# Mutating a minibinder against a bacterial PUA-like domain

The target was a bacterial rRNA small subunit methyltransferase F RNA-binding PUA-like domain-containing protein.

Target sequence: MLGYLLERFGIAPSNFNGYEMLETGKSWWLLRKSSHLERTSGFKVFACGMKAFQKVGQFIKPTTRLMQLFGREATRAVMEITGEELRSLAKGEGIPCNLQVENGYVLLRMYGRYDLGLGLLIGGRVQLQIRKTDLQQISIEP

Starting minibinder: DTLYITKRGNIVVVEVIDDDGDEWFYAKFELYPGSSVDDVKEYLKDIGIDPNDYEVEEIYLDSN

The predicted pose of the binder on its target:
Amino acid sequence: MLGYLLERFGIAPSNFNGYEMLETGKSWWLLRKSSHLERTSGFKVFACGMKAFQKVGQFIKPTTRLMQLFGREATRAVMEITGEELRSLAKGEGIPCNLQVENGYVLLRMYGRYDLGLGLLIGGRVQLQIRKTDLQQISIEP
Amino acid sequence: DTLYITKRGNIVVVEVIDDDGDEWFYAKFELYPGSSVDDVKEYLKDIGIDPNDYEVEEIYLDSN
């Protein structure tokens, strides 16, 4: 799974040195390593993890949450979008994409710093792969 | 998404479950004396799971 993040998005595996990957069913989870769990002064942390990947048909998809946390480290397959393009995407419309990458997931970013989540690039067009409720939670405040 | 906080004695389990019923976050804690669920909520916020972004369900169970 970490190889995919490196190859597709250029996210170095070293960003995950504090985590272990656990496969369960059709999902892959990032679990915090115990050495990172001992720093909490008010309680003991037995486990802390998040779903990082999910199998969707024949594809393995990074979760929106994974990309919001680690997408800043991406150097490839990043599509800068405008507010107008985001509104079009939110209506279910595809937008043109000129990234020179193979068909597949791309990271949607605004203003060079707000990583929204994934789009799906097919045939030079990108369609939104972020739930409406997840977009509302990312609202950019001036 | 709904953030479930289940406390049984000094053990707190946190789960985030999306509208489709899929769990995507899990954590388990043991509270030291003097600590509370509020301390767990602050920790969750620091690691990117802000309880204010979710519908929160707190469930307190007997320890017997």

All structures and binding effects here were predicted by a model, and experiments might show otherwise.

## D22P and K28E

The mutant with D22P and K28E ranked lower than the starting design, the first incumbent. Binder Asp22 had only grazed the target, while Lys28, in the binder's third strand, had formed backbone hydrogen bonds with target Phe46 and Ala47 and rested against the Phe46 ring. The mutant could not be placed reliably, so neither the stiff proline nor the charge reversal could be singled out.

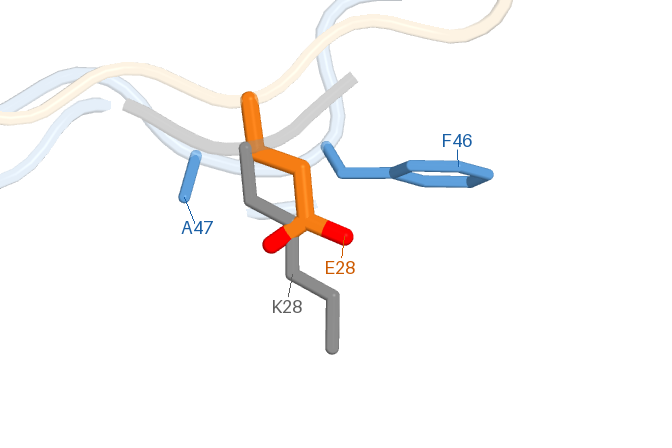
K28E near target Phe46 and Ala47, with the old side chain gray, the new one orange and target residues blue. Each close-up shows one of several predicted models, with close polar atoms joined by dashes; the text follows the consensus of the predictions, so the two can differ.

## F25M, K28Y, E30M and Y32A

Together, F25M, K28Y, E30M and Y32A underperformed badly in silico. Binder Phe25 had covered target Cys48 and Gly49, binder Lys28 and Glu30 had touched target Phe46, and binder Tyr32 had lain along target Gly42 to Lys44. No dependable complex emerged, though removing aromatic rings from both ends of this stretch plausibly cost packing.

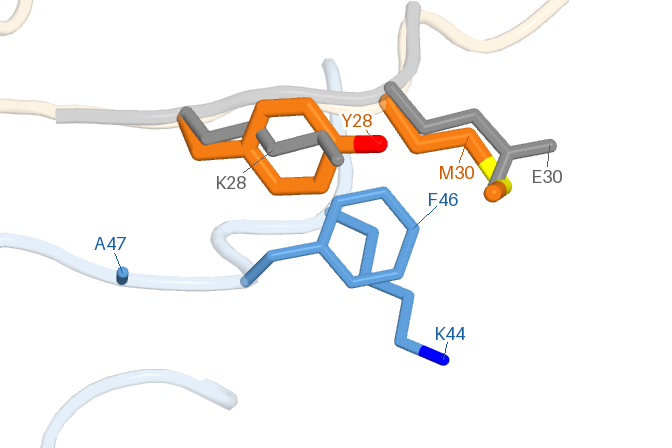
K28Y and E30M, laid onto the incumbent's pose, beside target Lys44, Phe46 and Ala47.

## I49Y

I49Y ranked about level with the incumbent and was not kept. In a binder loop, Ile49 had brushed target Arg65, and the tyrosine made similarly faint contact with target Met50 and Leu69. A salt bridge appeared between binder Asp22 and target Lys51, without evident net benefit.

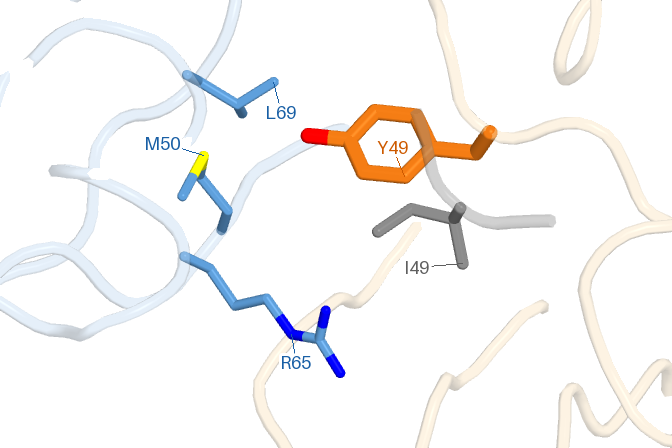
I49Y near target Met50, Arg65 and Leu69.

## F25Y and L31I

With F25Y and L31I, the design was expected to be a weaker binder. Binder Phe25 had sat against target Cys48 and Gly49, and binder Leu31 against target Phe43. The new pose was uncertain, but burying a hydroxyl or moving a branch closer to the backbone might have disturbed either fit.

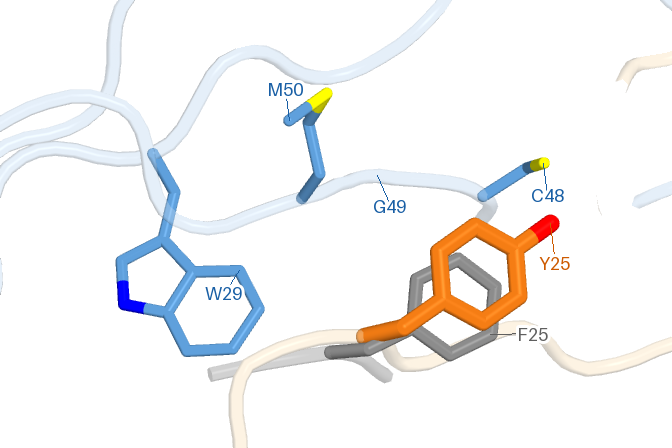
F25Y beside target Trp29, Cys48, Gly49 and Met50.

## E30K

E30K performed much like the incumbent in silico and was set aside. Glutamate and lysine both kept the backbone hydrogen bond with target Lys44 and leaned on target Phe46. Neither interaction required a particular charge, which probably explained why the reversal was tolerated.

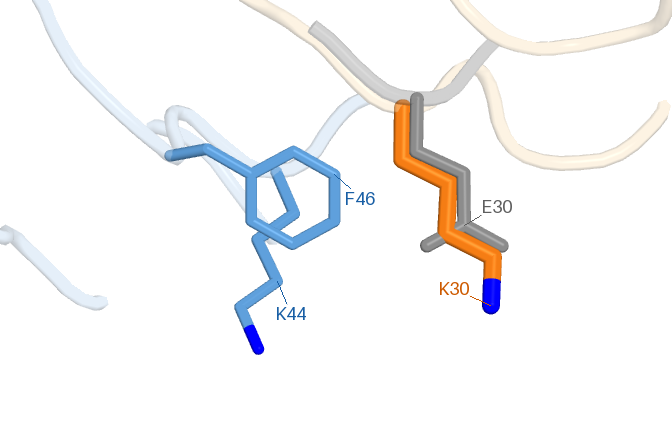
E30K next to target Lys44 and Phe46.

## Y26D and L31I

Pairing Y26D with L31I gave a mutant that ranked far lower. Binder Tyr26 had contacted target Ala47 and bonded through its backbone to target Gly49, while binder Leu31 had met target Phe43. No convincing pose remained. Since L31I had also appeared in a milder loss, suspicion fell on aspartate, a small, charged group that is costly to remove from water.

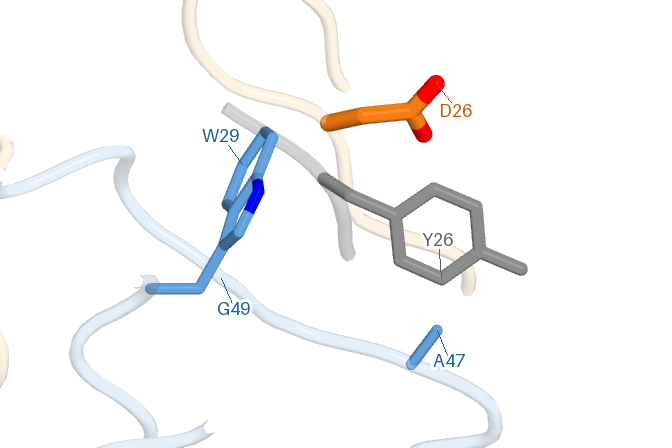
Y26D near target Trp29, Ala47 and Gly49.

## Y26Q and V40F

The Y26Q and V40F mutant underperformed in silico. It removed the binder ring beside target Ala47 and enlarged a residue of the binder's helix that had already touched target Phe43. Lost aromatic surface and crowding were both possible causes, but the modelled complex was too uncertain to distinguish them.

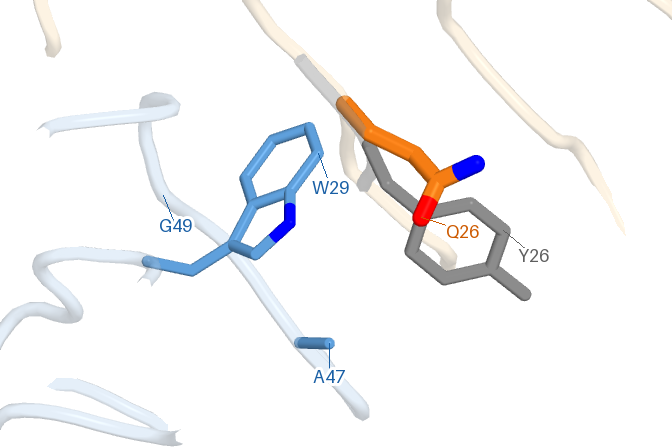
Y26Q with target Trp29, Ala47 and Gly49.

## K28M and Y32V

A weaker binder was predicted from K28M and Y32V. Methionine roughly preserved the length of the lysine that had met target Phe46, whereas valine offered much less surface than the tyrosine along target Gly42 to Lys44. That pointed tentatively to Y32V, although there was no trustworthy pose to check.

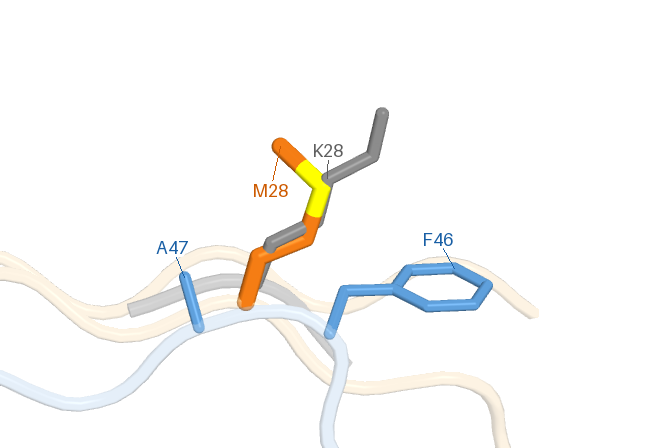
K28M beside target Phe46 and Ala47.

## Y32R and Y43H

Y32R with Y43H ranked lower, leaving the starting design as incumbent. Both binder tyrosines had touched target Phe43, one from a loop and one from the helix. A charged arginine and a smaller histidine may have enclosed that nonpolar ring less well, though their placement was unresolved.

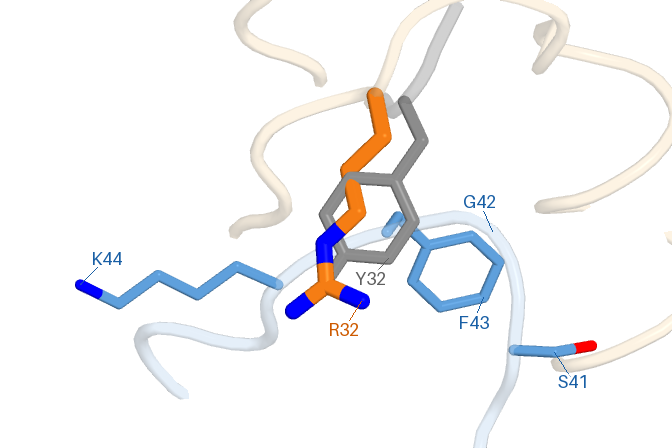
Y32R alongside target Ser41, Gly42, Phe43 and Lys44.

## F25Y, E30D, V40T and Y43H

The combination of F25Y, E30D, V40T and Y43H was expected to be a far weaker binder. Binder Phe25 had contacted target Cys48 and Gly49, binder Glu30 had reached target Phe46, and binder Val40 and Tyr43 had flanked target Phe43. Bringing polar groups nearer these largely nonpolar surfaces was a plausible liability, but no reliable structure supported a firmer explanation.

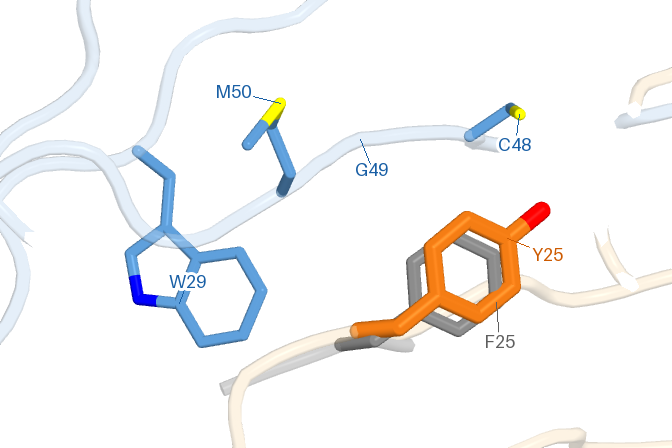
F25Y near target Trp29, Cys48, Gly49 and Met50.

## E23Q, Y26F, K28G and I49Y

The mutant carrying E23Q, Y26F, K28G and I49Y outperformed the incumbent by a wide margin in silico, and all four mutations were carried forward. Binder Gln23 behaved like the glutamate, touching target Trp29 and keeping a backbone hydrogen bond to target Lys51. Binder Phe26 retained its backbone bond with target Gly49 but now nestled against target Trp29, Leu31 and Gly49, a nonpolar patch that may have favored a ring without a hydroxyl.

Binder Gly28 preserved the backbone pairing with target Phe46 and Ala47. The packing against Phe46 passed from binder Lys28 and Glu30 to Ile11 in the binder's second strand, suggesting that glycine had made room. Binder Tyr49 reached target Leu69, and binder Trp24 traded target Arg65 for Thr63 and Arg131. I49Y had been neutral alone, and no single mutation could be credited with the gain.

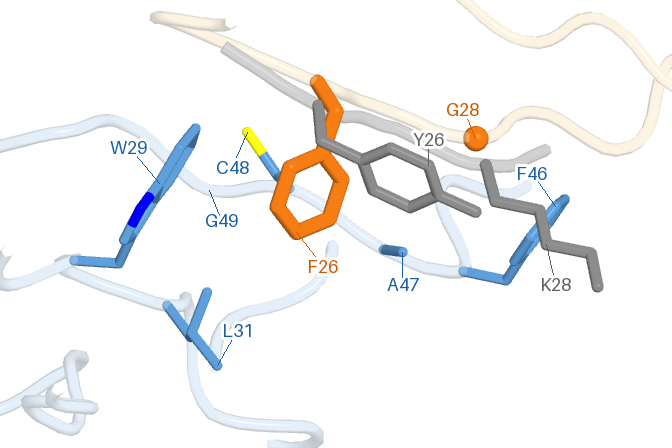
Y26F and K28G among target Trp29, Leu31 and Phe46 to Gly49.

## D53N

D53N ranked higher and became the incumbent. In the binder's loop, Asp53 had rested against target Gln137, and asparagine kept that contact while adding a hydrogen bond. An amide can donate as well as accept hydrogen bonds, which may have suited the glutamine. Elsewhere, binder Trp24 gained contact with target Gln54, and binder Phe25 lost contact with target Met50.

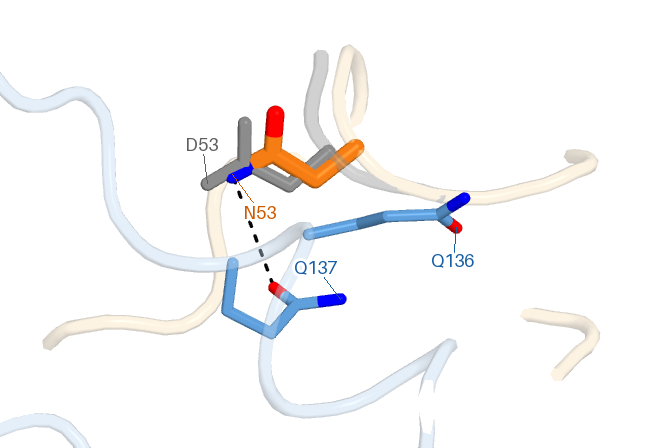
D53N next to target Gln136 and Gln137.

## Y49W and N53T

Adding Y49W and N53T was expected to give a stronger binder, and both mutations were kept. In the incumbent, binder Tyr49 had only skimmed target Met50, Arg65 and Leu69, whereas the broader tryptophan settled against them. Binder Thr53 still hydrogen-bonded to target Gln137, though without the asparagine's packing, and binder Phe26 gained contact with target Ala47. Fuller coverage by the indole seemed the likelier cause, but neither mutation was tested alone.

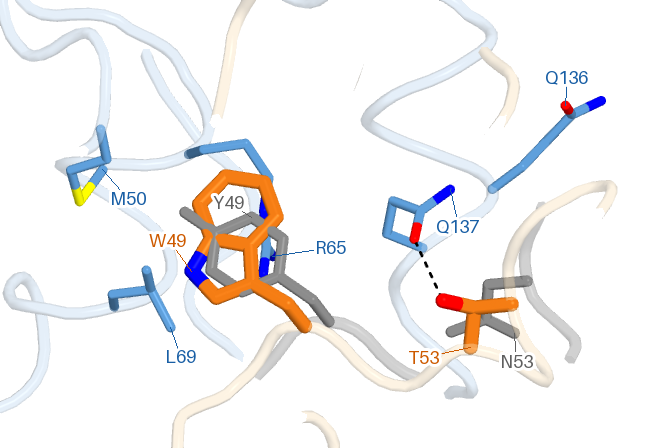
Y49W and N53T with target Met50, Arg65, Leu69, Gln136 and Gln137.

## Q23D and Y43H

Against this incumbent, Q23D with Y43H underperformed in silico. Binder Asp23 kept the glutamine's contacts with target Trp29 and Lys51. Binder Tyr43 had by now formed hydrogen bonds to target Arg32 and Glu38 while lying against Glu38, Phe43 and Val45. Histidine retained only the bond to target Glu38 and the packing against Phe43, so its shorter reach probably mattered, although the added charge of Q23D could have contributed.

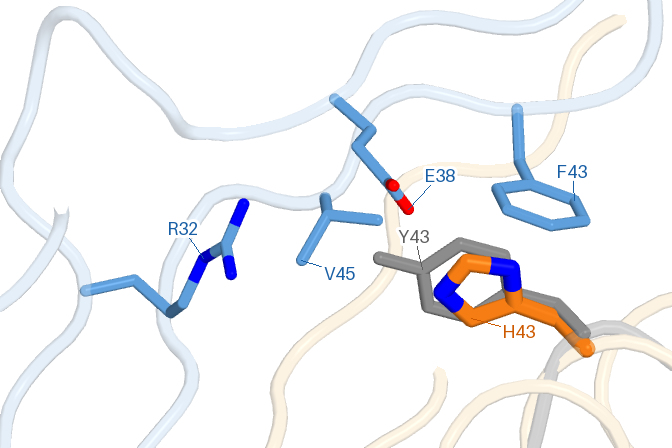
Y43H among target Arg32, Glu38, Phe43 and Val45.

## F26W, A27G, W49I and Y54F

F26W, A27G, W49I and Y54F together ranked far lower. Binder Phe26 had fitted against target Trp29 and Leu31, while binder Ala27, Trp49 and Tyr54 had met target Cys48, the Met50 patch and Gln137, respectively. The mutant had no well-defined placement. An oversized ring at binder position 26, a more flexible strand and lost indole packing were all possible causes.

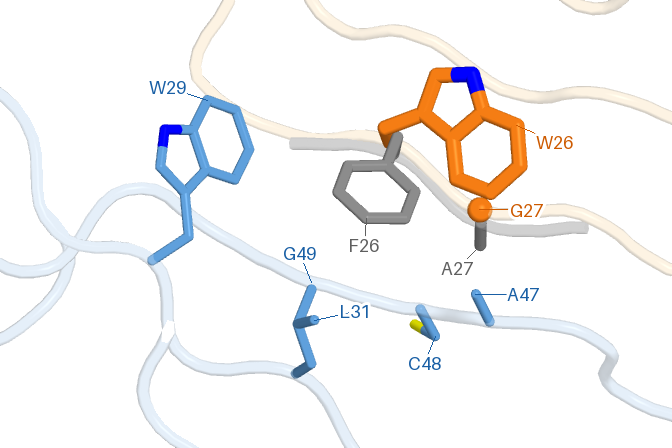
F26W and A27G near target Trp29, Leu31 and Ala47 to Gly49.

## D1E, F26M, G28S and F29H

A much weaker binder was expected from D1E, F26M, G28S and F29H. Binder Glu1 lost the aspartate's salt bridge with target Arg131 yet stayed near the like-charged target Asp134. Binder Met26 kept its backbone bond but no longer packed against target Trp29, Leu31 or Gly49. Binder Ser28 and Glu30 picked up contact with target Phe46, and binder His29 kept the phenylalanine's partners, target Phe43 and Val45.

Farther away, binder Tyr43 lost its bond to target Arg32, and binder Tyr54 parted from target Gln137. The strand pairing survived, so the decline probably came from side-chain changes, in unknown proportions.

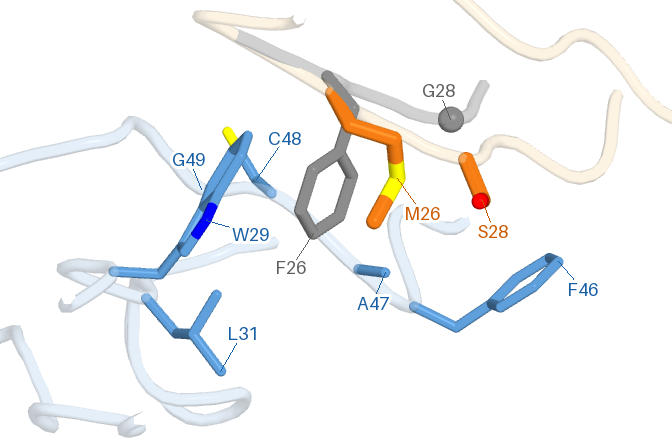
F26M and G28S beside target Trp29, Leu31 and Phe46 to Gly49.

## The design with E23Q, Y26F, K28G, I49W and D53T

The best design overall differed from the start by E23Q, Y26F, K28G, I49W and D53T. It ranked far higher than the starting minibinder, and its interface was predicted with confidence.

Final sequence: DTLYITKRGNIVVVEVIDDDGDQWFFAGFELYPGSSVDDVKEYLKDIGWDPNTYEVEEIYLDSN

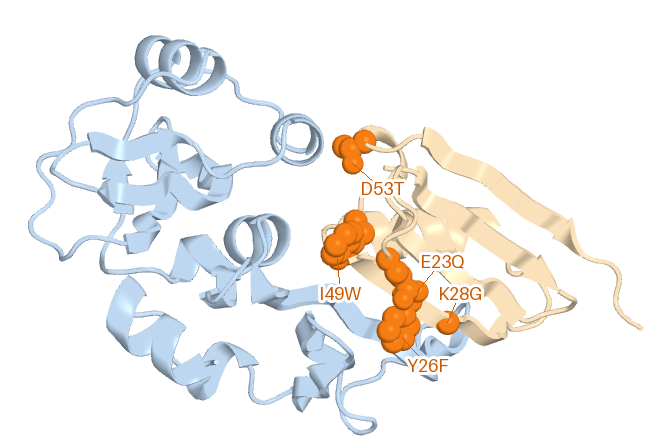
The whole final complex, with the target pale blue, the binder pale orange and side chains that differ from the start as orange spheres.

## What the predictions favored

The predictions favored a binder strand whose backbone, at positions 24, 26, 28 and 30, paired with the target from Lys44 to Lys51. Along it, the best design used Trp24 to reach target Lys51, Gln54, Thr63 and Arg131, Phe25 and Ala27 to cover target Cys48, and phenylalanine at 26 to meet target Trp29 and Leu31. Glycine at 28 apparently let binder Ile11 approach target Phe46, while position 30 accepted either charge in the starting design.

Around target Phe43, the favored designs kept aromatic or aliphatic side chains at binder Phe29, Leu31, Tyr32, Val40 and Tyr43, with the last also bonding to target Arg32 and Glu38. At the edges, the best design had a broad aromatic at 49, a neutral hydrogen-bonding residue at 53, and Asp1 paired with target Arg131.

The predictions argued against making the cluster around target Phe43 smaller or more polar, replacing binder Phe25, or putting aspartate, glutamine, methionine or tryptophan at binder position 26. These cautions all came from mutants with several changes, so they applied more firmly to the combinations than to any one mutation.